Designing a minibinder against a Sulfolobales protein kinase

The surface this binder covers is a helix and a neighboring patch of strands and loops, where hydrophobic side chains sit among charged ones. It belongs to a non-specific serine/threonine protein kinase from Sulfolobales, and the binder is a 92-residue minibinder.

Target sequence: MEKLRLIKRGAESNIYEGYFLGIHAIFKQRIKKSYRNPELDHKINYERTILEAKIIYTALKNDVNVPAVLFIDPNNYLLVIEYIEGEIVKDIINTNNPTQLLPNIGKRIGELTGKLHNIGIAHGDLTTNNLILSSTNDDIFIIDFGLSRRTQDEEDFATDLHVFLRSLESVHSDFKDIIYDAFIEGYRKIMGRKTDEILELVKDIRMRGRYVEERRKNRSINE

Starting binder: DDDDFFDEFFDFEFDGGDGGDEDEEEMRRLIRKLRKQKKKIEKFIRQKVEKDPDEDAERREEILKMMMEQAQRFMKRQMKKIKREMKKEKKS

Every structure and outcome here is a computed prediction, and none comes from an assay. Each variant is compared with the best design so far, and its mutations carry forward only if it does better. Mutated residues are always the binder's, and the partners they touch are the target's.

1. Problem: Arg59 salt-bridges target Glu47 and touches Ile50, while Arg73 lies against Leu60 and Lys61. How does affinity compare with Arg59Gln and Arg73Leu? Solution: Predicted affinity is higher, and both carry forward. Gln59 hydrogen-bonds to Tyr46, Leu73 keeps both partners, and binder Glu69 gains a salt bridge to Lys61. Removing a positive charge beside that lysine may help, though neither mutation is tested alone.

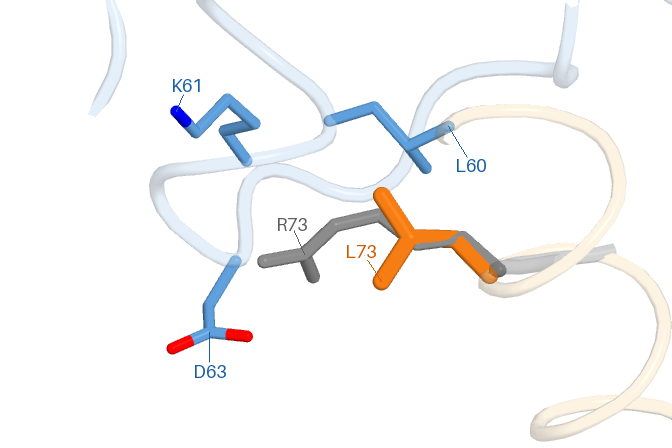
Arg73Leu beside target Leu60 and Lys61, with the old side chain gray, the new one orange and target residues blue. Throughout, dashed lines are the polar contacts of just the one model drawn; a bond that most other predictions lack is treated as absent in the text.

2. Problem: Is binding lost with Phe44Tyr, Glu62Asp, Met67Ile and Glu69Asp? Phe44 touches target Phe20, Leu21 and Phe71, and Met67 touches Phe71 and Ile72; the glutamates pair with Lys54 and Lys61, respectively. Solution: Yes, predicted binding declines. Tyr44 loses Leu21, Ile67 loses Phe71, and both salt bridges vanish, probably because aspartate is too short.

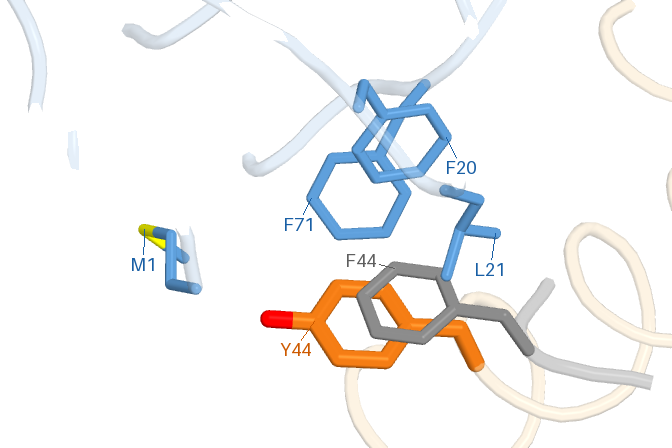
Phe44Tyr near target Phe20, Leu21 and Phe71.

3. Problem: Met66 rests on target Lys54, Tyr57 and Ile72, and Arg84 hydrogen-bonds to the Thr136 backbone. Do Met66Ile and Arg84Ser change the binder's hold? Solution: Not really; the predicted hold is about the same. Ile66 loses Ile72 and Ser84 has no lasting partner, so those contacts seem dispensable or offset elsewhere.

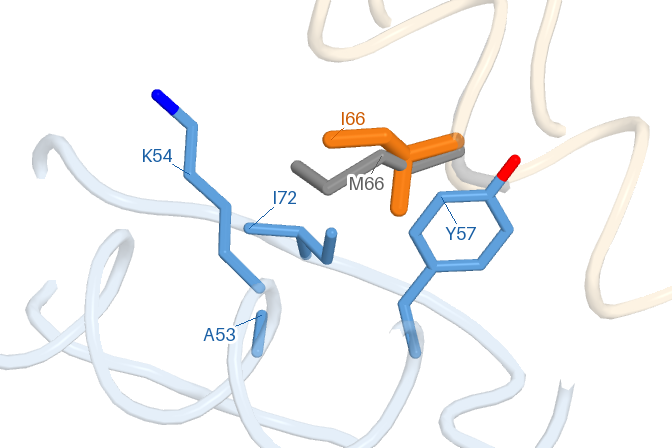
Met66Ile with target Ala53, Lys54, Tyr57 and Ile72.

4. Problem: Do Ile41Val, Asp52Asn, Gln59Glu and Met66Leu weaken or strengthen the grip? Ile41 touches target Leu21 and Ile23, Asp52 and Gln59 hydrogen-bond to Asn75 and Tyr46, and Met66 sits as before. Solution: Neither, by prediction. Val41 trades Ile23 for Phe20, Asn52 lets go, Glu59 keeps its hydrogen bond, and Leu66 adds Ala53. Small gains and losses may cancel.

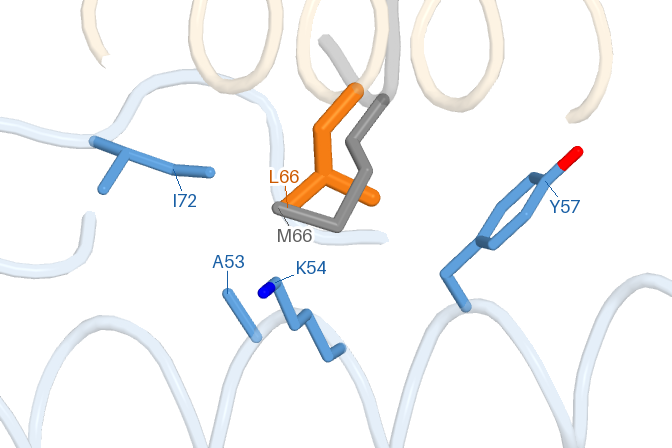
Met66Leu with target Ala53, Lys54, Tyr57 and Ile72.

5. Problem: Gln59 contacts target Tyr46 and Ile50. Arg77 salt-bridges Glu82, hydrogen-bonds to the Val66 backbone and leans on Phe141. Do Gln59Asn and Arg77Leu give tighter binding? Solution: No, predicted binding is far weaker, and no reliable pose emerges. Leucine cannot supply either of arginine's polar interactions, a plausible cause, although Asn59 may contribute.

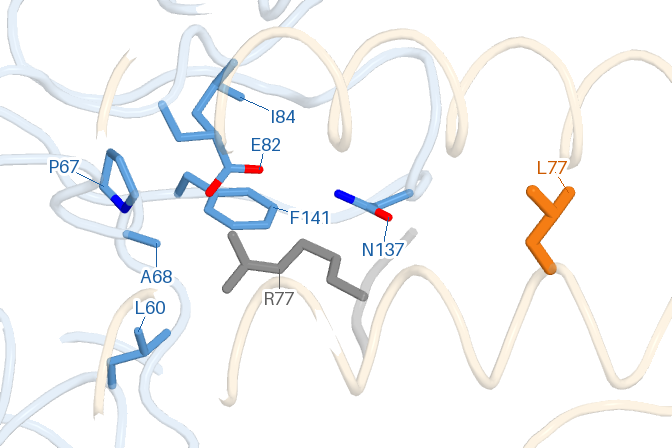
Arg77Leu near target Glu82 and Phe141, with the variant overlaid on the earlier design's pose.

6. Problem: Which way would binding move with Phe44Tyr, Ile45Arg, Glu55Leu and Met66Glu? Phe44 and Met66 occupy their hydrophobic patches, Ile45 grazes target Leu70 and Phe71, and Glu55 hydrogen-bonds to Tyr46. Solution: Downward, the prediction says. Arg45 bonds to the Leu70 backbone and Glu66 pairs with Lys54, but Glu66 loses Ile72, Tyr44 loses Leu21, and Leu55 makes only glancing contact. The new polar contacts apparently cannot cover the losses.

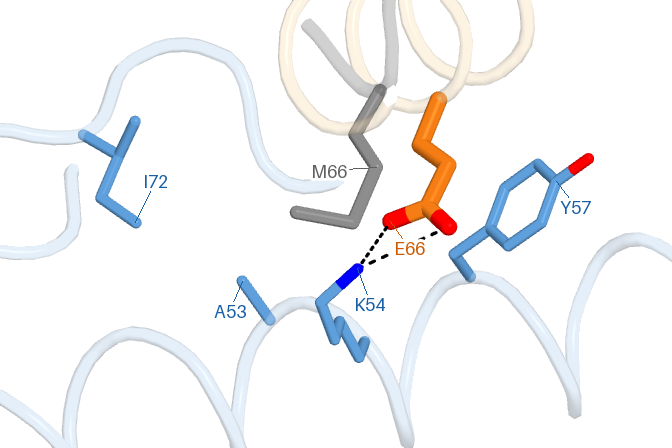
Met66Glu with target Ala53, Lys54, Tyr57 and Ile72.

7. Problem: How does affinity compare with Glu55Phe, Lys65Glu, Met66Leu and Ala71Val? Glu55 bonds to target Tyr46, Lys65 grazes Tyr57, Met66 touches Lys54, Tyr57 and Ile72, and Ala71 has no steady partner. Solution: Predicted affinity is higher, and all four carry forward. Phe55 settles on Pro74, Leu66 adds Ala53, Val71 brushes Leu70, and Glu65 has no steady contact. Binder Asp54 also bonds to Asn75. Extra hydrophobic contact may explain the gain, but Leu66 brought no net benefit in variant 4.

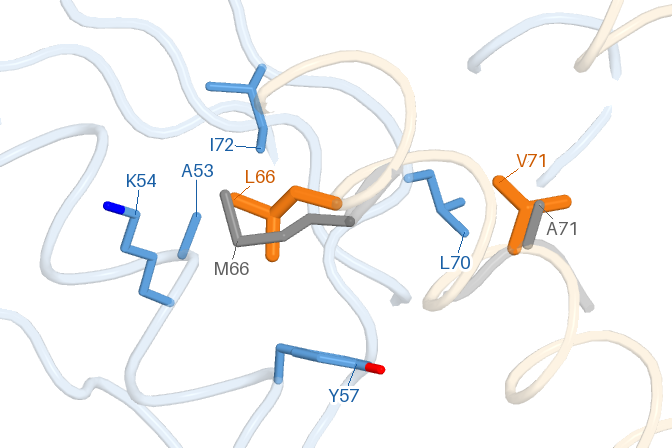
Met66Leu and Ala71Val near target Ala53, Tyr57, Leu70 and Ile72.

8. Problem: Ile63 touches target Ile50, and Arg77 holds Val66, Glu82 and Phe141. Is binding lost with Ile63Tyr and Arg77Leu? Solution: Yes, predicted binding declines. Tyr63 gains Pro74 and a backbone hydrogen bond to Ile72, but Leu77 reaches only Leu60. Losing arginine's polar contacts is again the likely cost.

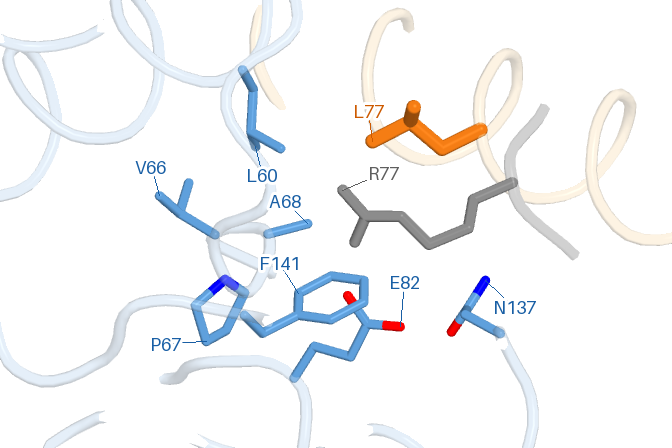
Arg77Leu near target Leu60, Val66, Glu82 and Phe141.

9. Problem: Lys40 touches target Leu21, and Phe44 touches Phe20, Leu21 and Phe71. Do Lys40Ile and Phe44Arg change the hold? Solution: Not really; the modelled hold is much as before. Both still touch Leu21, and Arg44 keeps Phe71. Arginine's long carbon chain may partly stand in for the ring.

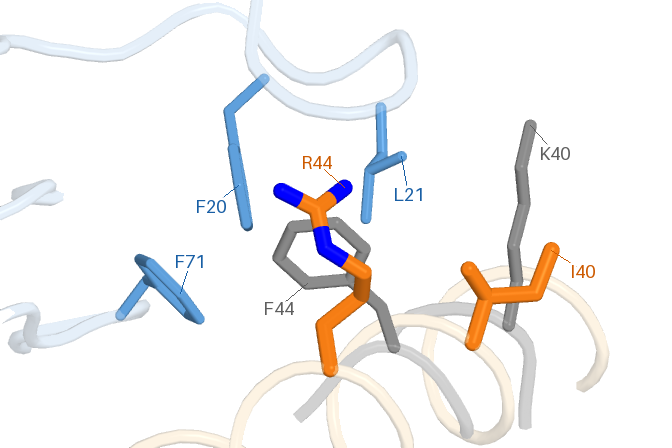
Phe44Arg and Lys40Ile beside target Phe20, Leu21 and Phe71.

10. Problem: Do Asp54Glu, Phe55Trp, Leu73Phe and Phe74Tyr weaken or strengthen the grip? Asp54 bonds to target Asn75, Phe55 touches Pro74, Leu73 touches Tyr57 and Leu60, and Phe74 touches Ile23, Leu70 and Glu82. Solution: Neither; the predicted grip is essentially unchanged. Glu54 loses its hydrogen bond, while the three aromatics keep their partners, Trp55 adding Tyr46 and Phe73 adding Lys61. These sites seem to have room for larger side chains.

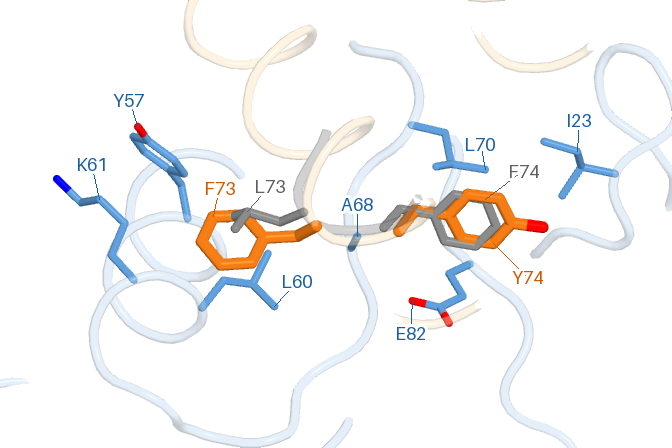
Phe74Tyr and Leu73Phe among target Ile23, Tyr57, Leu60, Leu70 and Glu82.

11. Problem: Gln70 hydrogen-bonds to the backbone of target Ala53 and Val69, beside Tyr57 and Leu60, and Lys81 touches Thr136. Do Gln70Lys and Lys81Thr give tighter binding? Solution: No, predicted binding is far weaker, with no dependable pose. A long, charged lysine probably fits poorly in this largely hydrophobic spot, though its effect is not isolated.

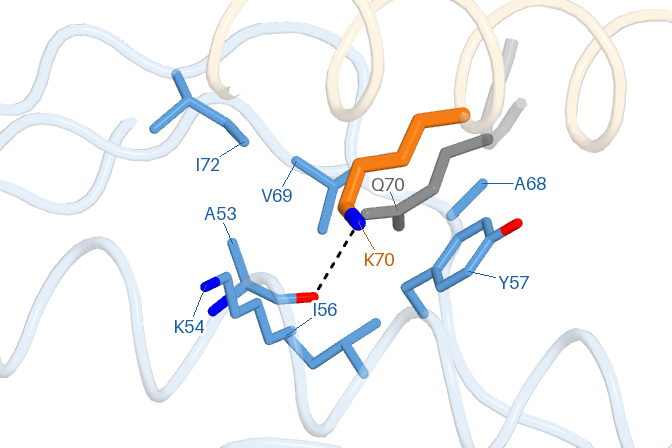
Gln70Lys near target Ala53, Tyr57 and Val69.

12. Problem: Which way would binding move with Ile45Ala, Asp52Glu, Met67Tyr and Arg77Tyr? Ile45 grazes target Leu70 and Phe71, Asp52 grazes Asn75, Met67 touches Phe71 and Ile72, and Arg77 holds Val66, Glu82 and Phe141. Solution: Sharply downward, by prediction. Tyr77 trades its partners for a hydrogen bond to Asn137, and Tyr67 loses Ile72. Glu52 bonds to Asn75 but nears the like-charged Asp73. The lost salt bridge and that repulsion may both count.

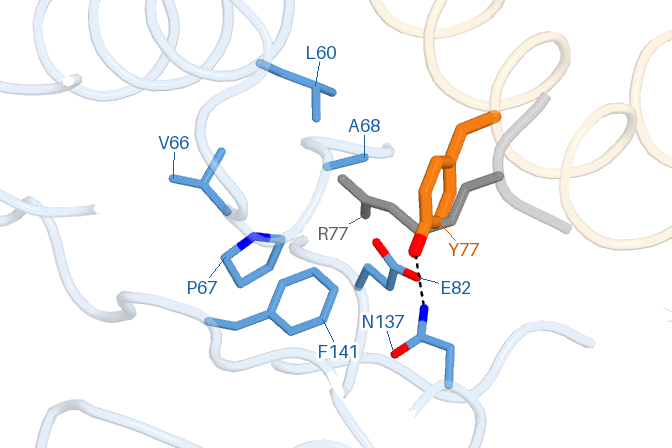
Arg77Tyr near target Val66, Glu82, Asn137 and Phe141.

13. Problem: How does affinity compare with Lys33His, Ile41Val, Arg46Ile and Lys81Asp? Lys33 and Arg46 have no steady partners, Ile41 touches target Leu21 and Ile23, and Lys81 touches Thr136. Solution: Predicted affinity is comparable. His33 and Ile46 stay uninvolved, Val41 trades Ile23 for Phe20, and Asp81 keeps Thr136, suggesting that charge matters little there.

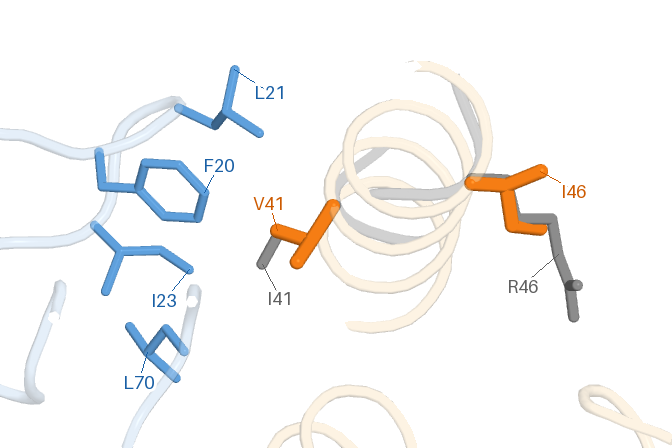
Ile41Val and Arg46Ile, with target Phe20, Leu21 and Ile23.

14. Problem: Lys48 rests on target Phe71, and Phe74 on Ile23, Leu70 and Glu82. Is binding lost with Lys48Gly and Phe74Val? Solution: Yes, predicted binding falls steeply. Gly48 hardly reaches Phe71, while Val74 keeps all three partners, so the contacts explain little. Valine may underfill the site, and glycine may destabilize its helix.

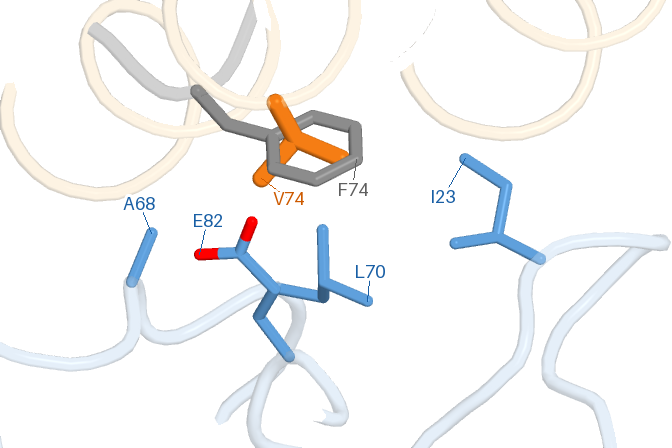
Phe74Val with target Ile23, Leu70 and Glu82.

15. Problem: Lys40 touches target Leu21, and Lys81 touches Thr136. Do Lys40Val and Lys81Leu change the hold? Solution: Not really, according to the prediction. Both contacts survive and Leu81 adds Asn137, so neither site appears to need a positive charge.

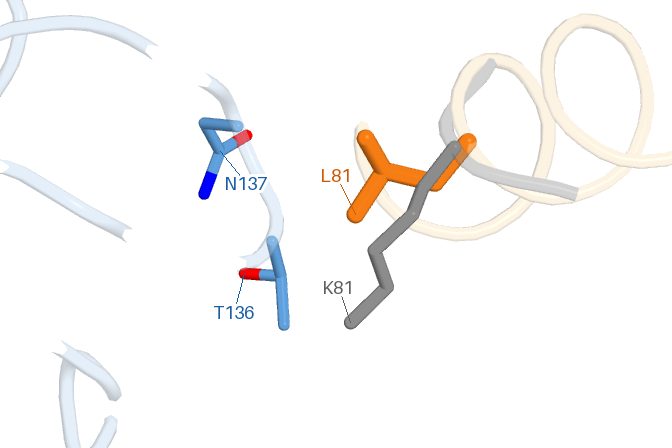
Lys81Leu beside target Thr136 and Asn137.

16. Problem: Do Lys33His, Ile41Val, Gln70Ser and Lys81Asp weaken or strengthen the grip? Gln70 bonds to the backbone of target Ala53 and Val69, and the others start as in variant 13. Solution: Neither; the predicted grip holds steady. Ser70 loses Ala53, Tyr57 and Leu60 but keeps the Val69 hydrogen bond. A small, neutral side chain that preserves this bond seems sufficient.

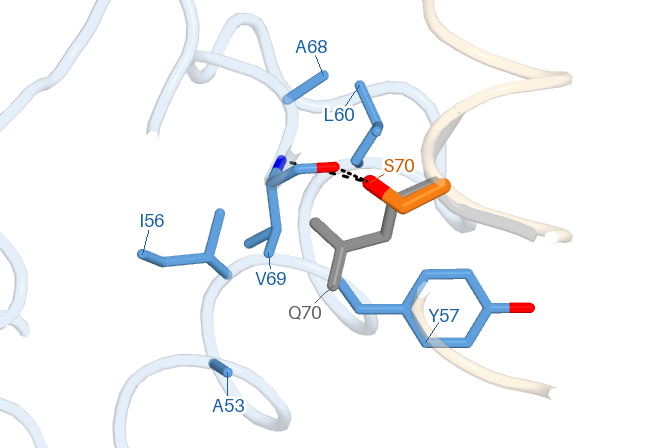
Gln70Ser near target Ala53, Tyr57, Leu60 and Val69.

17. Problem: Do Ile45Val, Glu69Leu, Leu73Arg and Arg77Asn give tighter binding? Ile45 grazes target Leu70 and Phe71, Glu69 touches Tyr57, Leu73 touches Tyr57 and Leu60, and Arg77 holds Val66, Glu82 and Phe141. Solution: No, predicted binding is far weaker. Val45 and Leu69 stay in contact, but Arg73 loses Tyr57 and Asn77 has no lasting partner. Asparagine is probably too short, and it lacks the charge to pair with Glu82.

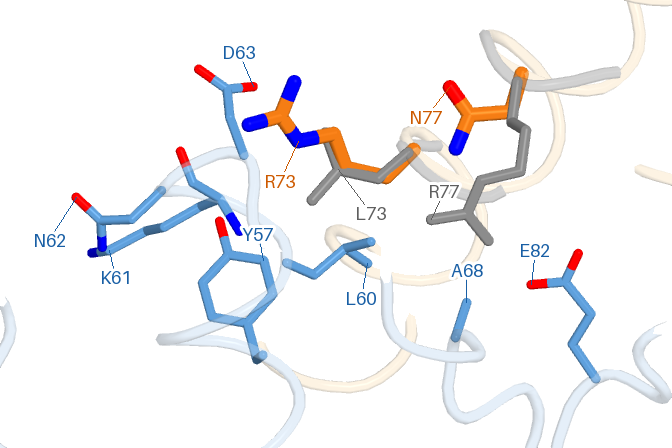
Arg77Asn and Leu73Arg near target Tyr57, Leu60, Lys61 and Glu82.

18. Problem: Which way would binding move with Gln37Phe, Leu66His, Phe74Asp and Arg84His? Gln37 touches target Ile23, Leu66 touches Ala53, Lys54, Tyr57 and Ile72, Phe74 touches Ile23, Leu70 and Glu82, and Arg84 grazes Thr136 and Asn137. Solution: Sharply downward, by prediction, and no credible pose remains. Polar side chains at two hydrophobic sites are a likely cause, especially a negative Asp74 facing Glu82.

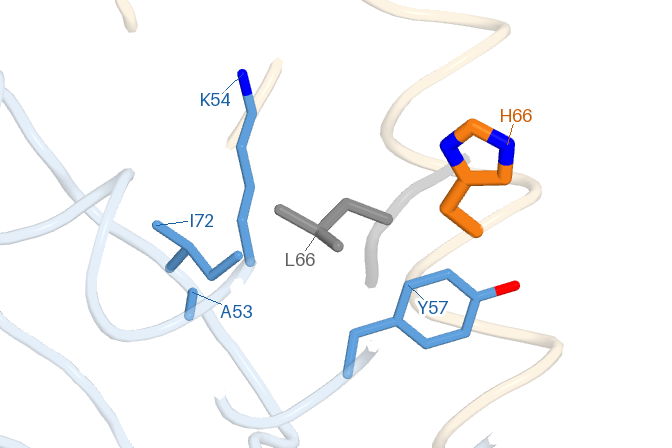
Leu66His near target Ala53, Lys54, Tyr57 and Ile72, with the variant overlaid on the earlier design's pose.

The best design overall is variant 7, which carries Glu55Phe, Arg59Gln, Lys65Glu, Met66Leu, Ala71Val and Arg73Leu. It is predicted to bind far better than the start, with a confidently modelled interface.

Final binder: DDDDFFDEFFDFEFDGGDGGDEDEEEMRRLIRKLRKQKKKIEKFIRQKVEKDPDFDAEQREEILELMMEQVQLFMKRQMKKIKREMKKEKKS

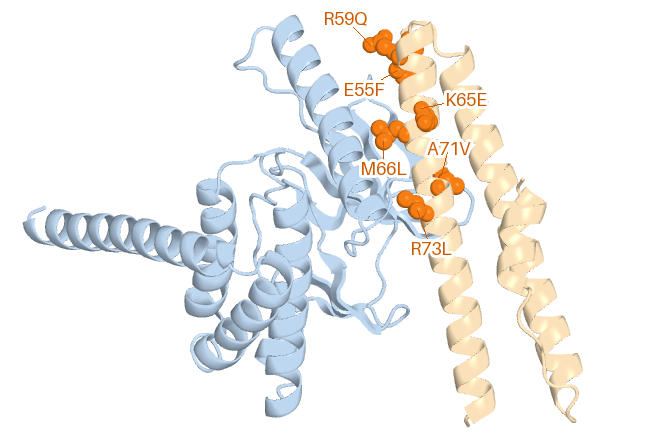
The final complex, with the target pale blue, the binder pale orange and side chains that differ from the start as orange spheres.

So what does this target want? The predictions favor a binder whose third helix carries the interface. Arg77 should stay, paired with target Glu82 and the Val66 backbone, since every variant replacing it fares worse. They favor an aromatic ring at binder position 74 against Ile23 and Leu70, and a neutral hydrogen-bond donor at 70 for the Val69 backbone. Hydrophobic side chains suit binder positions 66 and 73 along target Tyr57, and an aromatic at 55 suits Pro74. Binder positions 40, 41 and 81 are more forgiving.

The predictions argue against lysine at binder position 70, small or acidic residues at 74, polar residues at 66, and shortening the glutamates at 62 and 69. Those cautions remain inferences, because each of these mutations arrives alongside others.